# Reshaping a minibinder against a bacterial flavodoxin-like protein

The starting design is an 89-residue minibinder, largely helical with a C-terminal tail, set against a bacterial flavodoxin-like domain-containing protein. All structures and outcomes here are computed, with designs judged by interface scores and not by experiment.

Target: MDRKTFMISLCSAMALGCLRAQSAPSAPAKKALIVYFSWSGNTRGIAKKIKSITGADIAELELEKPYSRNYNTCLDEALSDQKKRARPKLKNSFENLGDYGSILLGYPNWWASIPMPIATFLESYDFKGKAIIPFCSHGGGRLGQSVSAIAKLCPGSPIKTPLSVHYSGGRSLAKDLDEWLTKNGLK

Starting binder: RRRRRRMRRRMRRLRRLLRRLRRRAGDDDDDERRRRRLRDDDDDADFDQQETIDEISDLFQQLRQYPENRDEIRRFRNQFLPLTFDRYD

The two are predicted to dock like this:
Amino acid sequence: MDRKTFMISLCSAMALGCLRAQSAPSAPAKKALIVYFSWSGNTRGIAKKIKSITGADIAELELEKPYSRNYNTCLDEALSDQKKRARPKLKNSFENLGDYGSILLGYPNWWASIPMPIATFLESYDFKGKAIIPFCSHGGGRLGQSVSAIAKLCPGSPIKTPLSVHYSGGRSLAKDLDEWLTKNGLK
Amino acid sequence: RRRRRRMRRRMRRLRRLLRRLRRRAGDDDDDERRRRRLRDDDDDADFDQQETIDEISDLFQQLRQYPENRDEIRRFRNQFLPLTFDRYD
């Protein structure tokens, strides 16, 4: 359903023979969707601030089996998942991703990369042609290798300018988000 | 005596690896730009962030058997974990 409807929506551009060679005006901008994973709350707070600025739709990735609420146990579970290349199962089902041309993708820096729930999401759907716009909460490690990991999982998706946020982003968060969202054409 | 020597060797290696990781965490937040810069800078050409994190993690496990150094090991762990795992997310 959603892929046929999406392809029908794009059919006028393809009927012109070449998507970008016909000098047609750009297709109407599709909506943005905020998708994030958060364990203890900083990423969630940043995502909610992005929603308040942009009006974008928002979804938190929810695991069928949550990580431990104990910090030391959680970091061990997350490392094991990363080393095993695990894809923890999500409760979420995203049935209308075709409505979105941009995914604002939020996560903490976990073991120098994306948390594996983000990997599950990126492997579960087709993101070809959708912009991926990362934002990453960290305690000092910044982006690590997270953008490379996203690029490997989404080879047909433009990856736009990422944002790294130290913890909750402090007093400058609103300004930093405004600049970052403007740079990425979302405000 | 062999135990103490092994402990001191592991502590020196941990200190060196953590210094390298901290230097790189502050220098570049774009993975593609960082890889290009590393190719152009011979001093850092063979640094592998994930391998360094793995080796540091292994050293902490090995050092658990030396309770006489627990305070210094804890201080290094407190420097390491924020670089690799956001506690306050």

The binder's I53, F80 and T84 rest on target W111, and its F85 lies among target Y71, C74, L75, A78, W110 and W111. The tail ends in D89, hydrogen-bonded to the target's S38–T43 segment. Elsewhere, binder R77 bonds to target N72, and binder D29 forms a salt bridge with target R142.

## R to S at position 35

Changing R to S at position 35 leaves the score about level, and the start remains the working design. Neither side chain holds a steady target contact from this spot in helix 2, although some tail contacts shift.

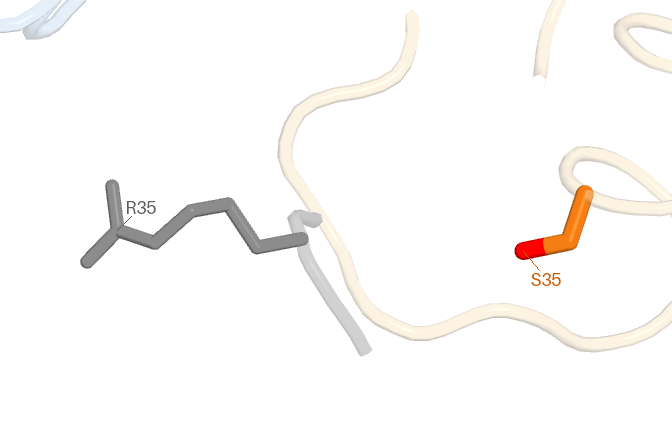
R to S at position 35, with the old side chain gray, the new one orange and no target residues, otherwise blue, near enough to draw. Dashes in these pictures mark polar contacts in a single prediction; the text counts only contacts that most of the models share.

## D to E at position 31

With D to E at position 31, predicted affinity is essentially unchanged. The longer acid, also in helix 2, finds no lasting partner on the target, just like the shorter one.

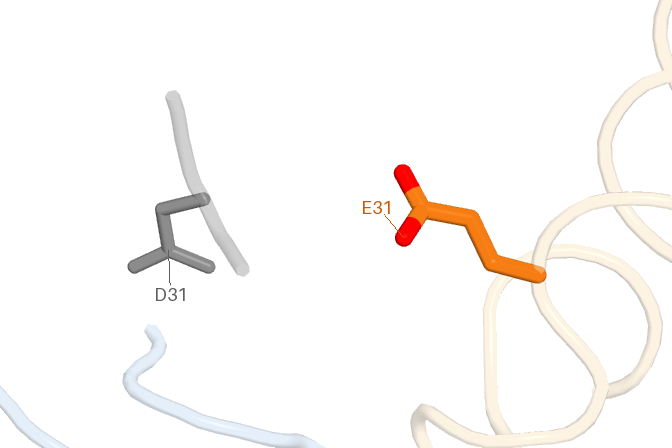
D to E at position 31, with no target residue close enough to draw.

## D to N at position 31

D to N at position 31 also scores about the same. It removes a charge that had no steady partner, but the variant's pose is too uncertain to interpret.

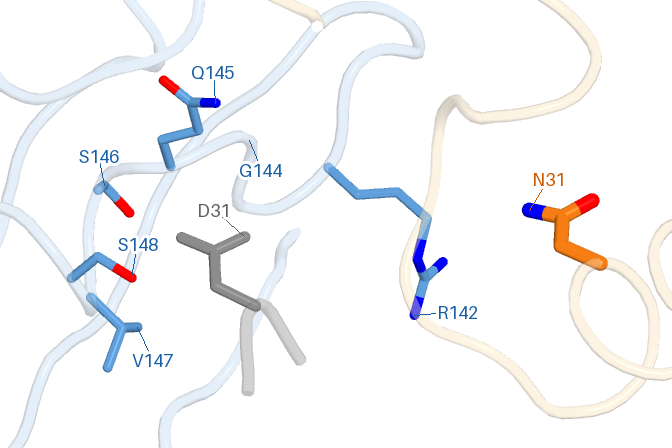
D to N at position 31, laid onto the earlier pose beside target R142 and G144–S148.

## D to E at position 29 and D to M at position 86

Together, D to E at position 29 and D to M at position 86 make no clear difference to the score. Both loop aspartates had partners: D29 paired with target R142, while D86 bonded to S137 and lay against H138 and Y167. Methionine cannot form that bond in the same way, but without a reliable pose I cannot say what takes its place.

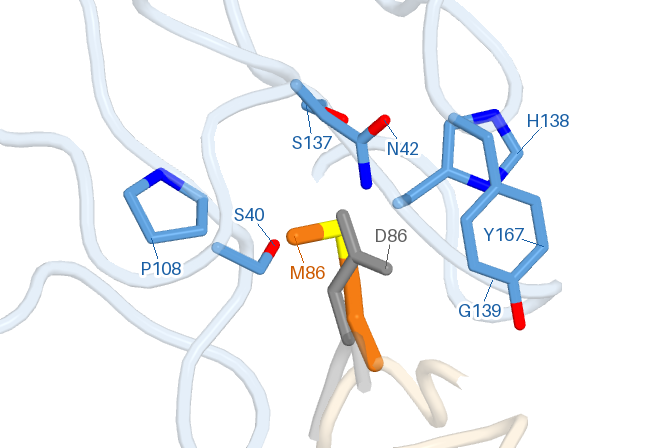
D to M at position 86, near target S137, H138 and Y167.

## D to Q at position 89

After D to Q at position 89, the binder is about as likely to bind, by the model. The terminal residue leaves target S38–T43 to lie against Y167 and bond to S168. That so different an arrangement ties suggests aspartate's hydrogen bonds bring little net benefit.

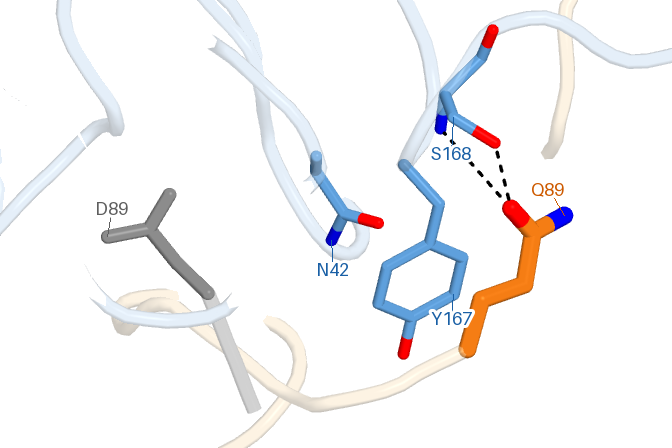
D to Q at position 89, with target N42, Y167 and S168.

## D to S at position 89

D to S at position 89 is expected to enhance affinity, and this becomes the working design. Serine stays against target P108, bonds through its backbone to S38 and W39, and adds a hydrogen bond to W110, while binder Y88 loses its bond to S40. A small hydroxyl plausibly fits this polar niche without the cost of burying a charged side chain.

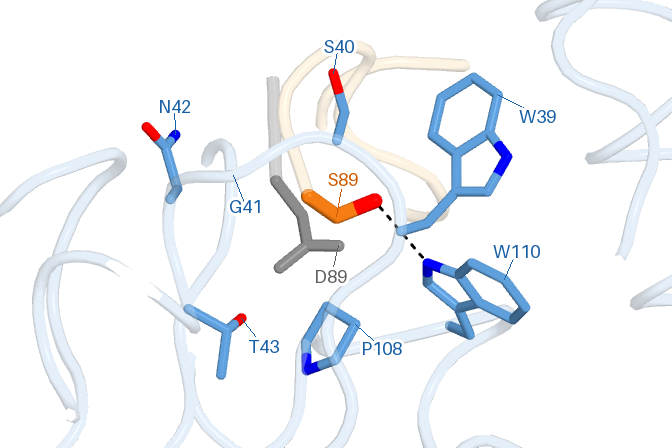
D to S at position 89, among target W39–T43, P108 and W110.

## A to F at position 25

The design with A to F at position 25 is inferior by the score and is set aside. Alanine in helix 1 only grazed target G140–R142, whereas phenylalanine lies on G141, and binder S89 gains backbone bonds. These contacts do not explain the decline.

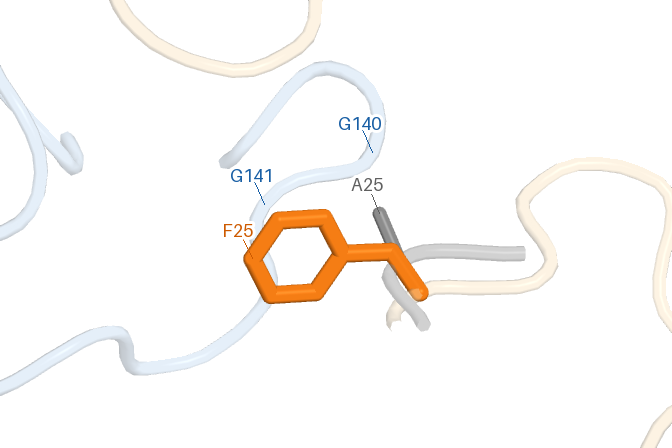
A to F at position 25, beside target G140 and G141.

## R to G at position 87 and S to Q at position 89

Combining R to G at position 87 with S to Q at position 89 makes the binder much less likely to bind, by the model. No dependable pose emerges. The edits remove the arginine that leaned on target Y71 and the serine that bonded to W110, and glycine may loosen the tail; this design cannot separate those effects.

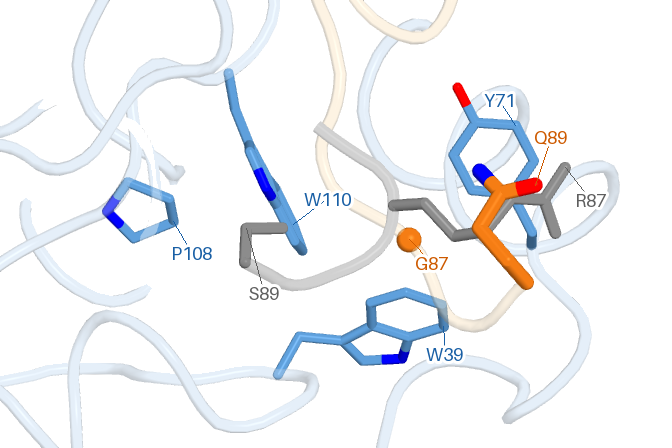
R to G at position 87 and S to Q at position 89, laid onto the earlier pose with target W39, Y71, P108 and W110.

## F to Y at position 85

F to Y at position 85 is expected to reduce affinity sharply. Phenylalanine filled the hydrophobic pocket between target Y71, L75, W110 and W111. The tyrosine pose is unreliable, but I suspect the pocket has neither room nor a partner for the added hydroxyl.

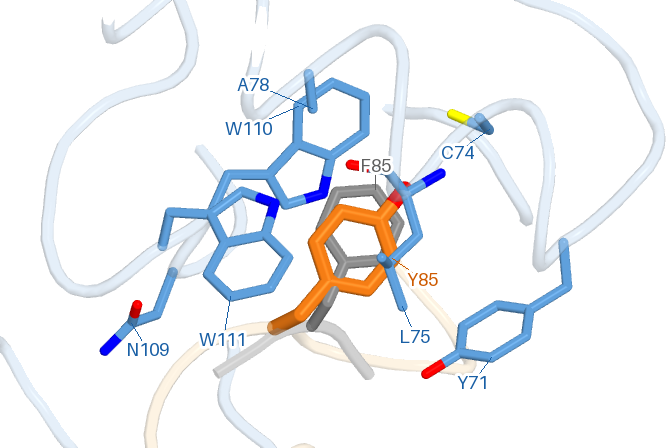
F to Y at position 85, with target Y71, C74, L75, A78, W110 and W111.

## Q to L at position 50 and S to V at position 89

Pairing Q to L at position 50 with S to V at position 89 gives an inferior score. Position 50, in helix 3, only brushes the target either way. Valine gives up the W110 bond and packs toward target S137, H138 and Y167. Binder D28 gains a salt bridge to target R142, but binder R77, D86 and Y88 lose hydrogen bonds. The displaced tail may be responsible, though neither edit is isolated.

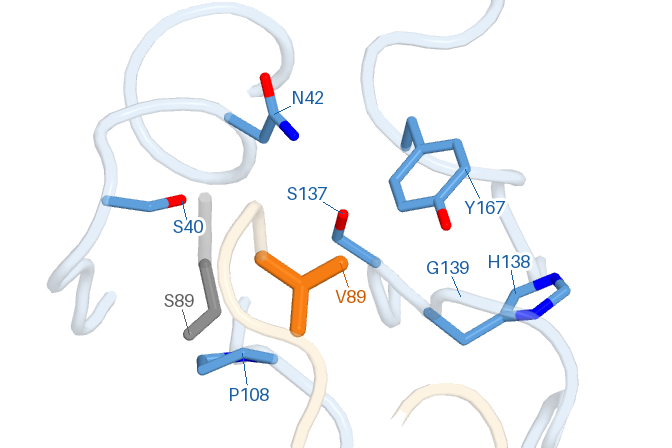
S to V at position 89, near target P108, S137, H138 and Y167.

## D to W at position 54

With D to W at position 54, the binder is more likely to bind, by the model, and the working design now carries W54 and S89. Aspartate in helix 3 scarcely reached target K83. Tryptophan packs against Q82 and K83 and hydrogen-bonds to Q82. Its broad ring probably covers the aliphatic stems of these polar residues while its NH supplies a donor.

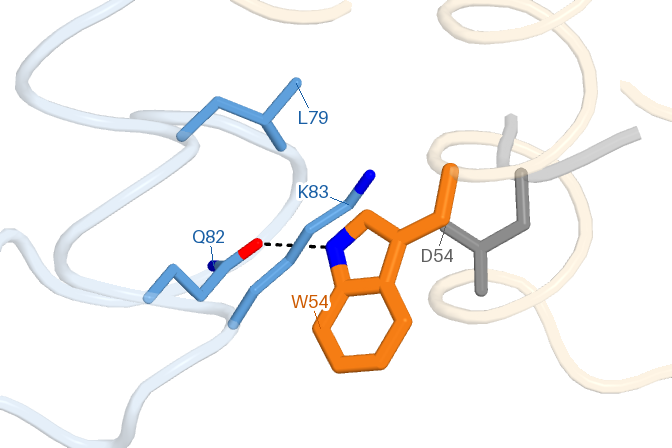
D to W at position 54, with target L79, Q82 and K83.

## D to E at position 86

Predicted affinity falls with D to E at position 86. Aspartate rested on target Y167; glutamate reaches in to bond with S40, N42, N109 and S137. Meanwhile binder Y88 loses its backbone bonds to target N42, and binder L81 leaves Y71. The new bonds apparently fail to repay that disturbance.

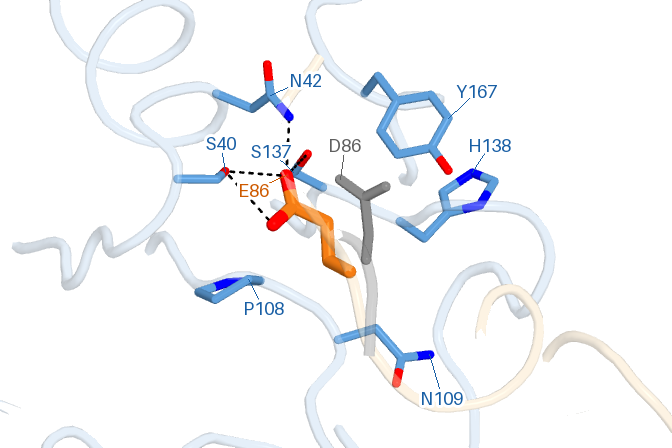
D to E at position 86, among target S40, N42, P108, N109 and S137.

## S to Q at position 89

On its own, S to Q at position 89 is inferior by the score. Glutamine bonds to target S40 and N109 but surrenders serine's links to S38, W39 and W110. This fits its earlier tie with aspartate: the niche seems to prefer the smaller serine to either.

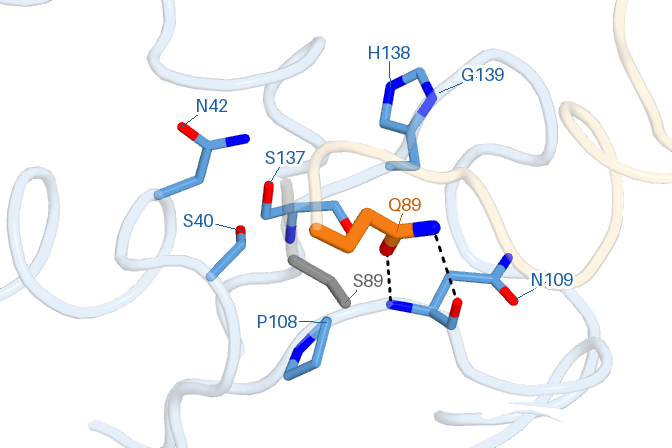
S to Q at position 89, near target S40, P108, N109 and H138.

## R to H at position 24

The score hardly moves with R to H at position 24, so arginine stays. Neither residue engages the target steadily from helix 1.

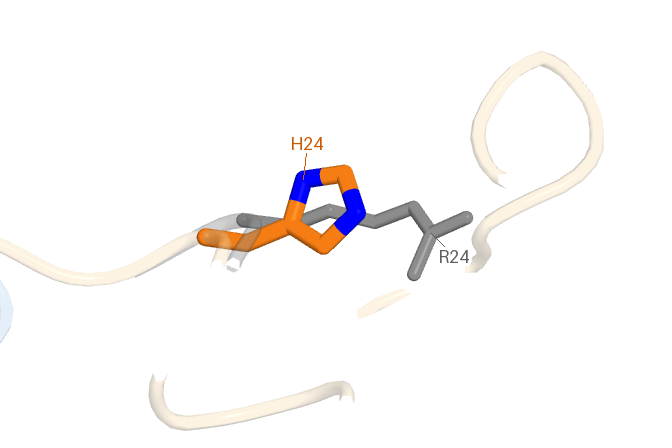
R to H at position 24, with no target residue in drawing range.

## Q to A at position 65 and R to G at position 87

Q to A at position 65 with R to G at position 87 is expected to reduce affinity greatly. Position 65, in helix 3, has no steady contact before or after. Glycine barely reaches target Y71, where arginine packed, and the neighbouring binder F85, D86 and Y88 lose contacts with Y71, Y167 and N42, respectively. Both designs containing G87 score far lower, which points to that edit, although it is never tried alone.

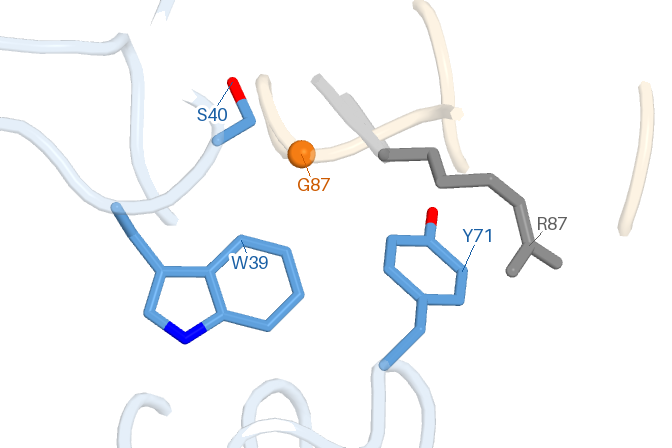
R to G at position 87, with target W39, S40 and Y71.

## R to Y at position 33

R to Y at position 33 leaves the predicted affinity about where it was, and is not kept. This helix 2 position has no lasting target contact with either side chain.

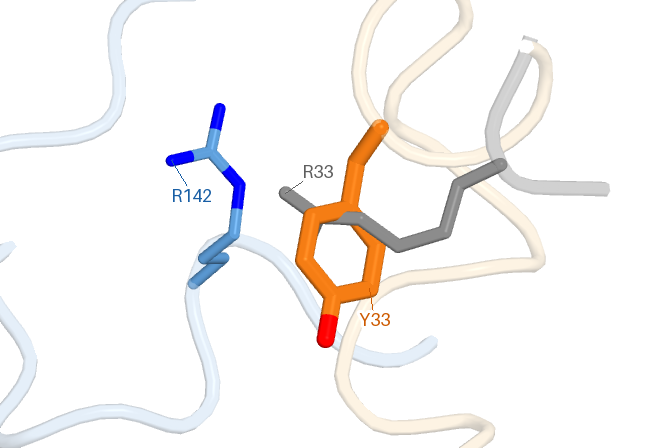
R to Y at position 33, near target R142.

## A to F at position 25 and F to I at position 85

The design with A to F at position 25 and F to I at position 85 is superior by the score, and both edits are kept. F25 again lies on target G141. Isoleucine retains phenylalanine's pocket contacts except A78, while binder W54 now reaches target L79 and binder S57 meets W111. A smaller hydrophobe may let helix 3 settle closer. F25 scored lower by itself, but that was before W54 arrived, so the gain cannot be assigned to I85 alone.

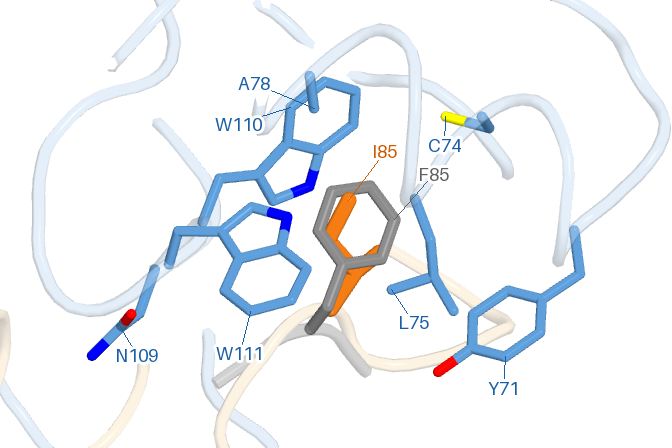
F to I at position 85, among target Y71, C74, L75, W110 and W111.

## The final design

This last design is the best overall. It carries F25, W54, I85 and S89, scores far above the start, and has a confidently predicted interface.

Final binder: RRRRRRMRRRMRRLRRLLRRLRRRFGDDDDDERRRRRLRDDDDDADFDQQETIWEISDLFQQLRQYPENRDEIRRFRNQFLPLTIDRYS

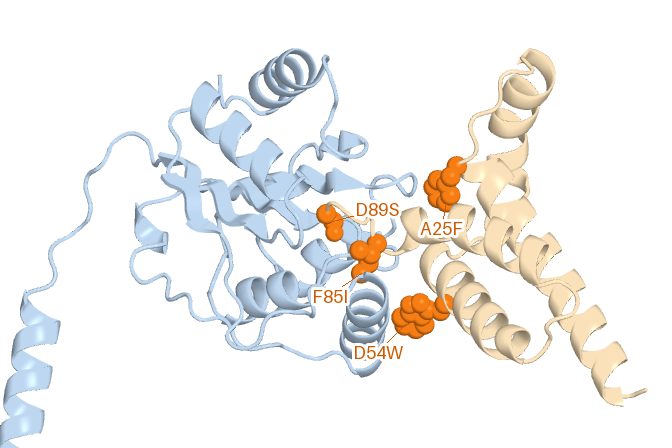
The final complex, with the target pale blue, the binder pale orange and the changed side chains as orange spheres.

## What this target wants

The predictions favor a nonpolar side chain at binder position 85, in the pocket formed by target Y71, C74, L75, W110 and W111, with binder I53, L81 and T84 packing around it. They favor tryptophan at 54 against target L79, Q82 and K83, and a small serine at 89 bonding to target W110. Between 85 and 89, they favor keeping D86 and R87, with Y88's backbone against target G41 and N42.

They disfavor tyrosine at 85, glutamate at 86, glutamine in place of S89, and probably valine at 89 and glycine at 87. F25 is supported only alongside W54 and I85, and the edits tried at 24, 31, 33 and 35 change little. Extra contacts are not enough: the modelled gains come where side chains fit and the tail stays seated.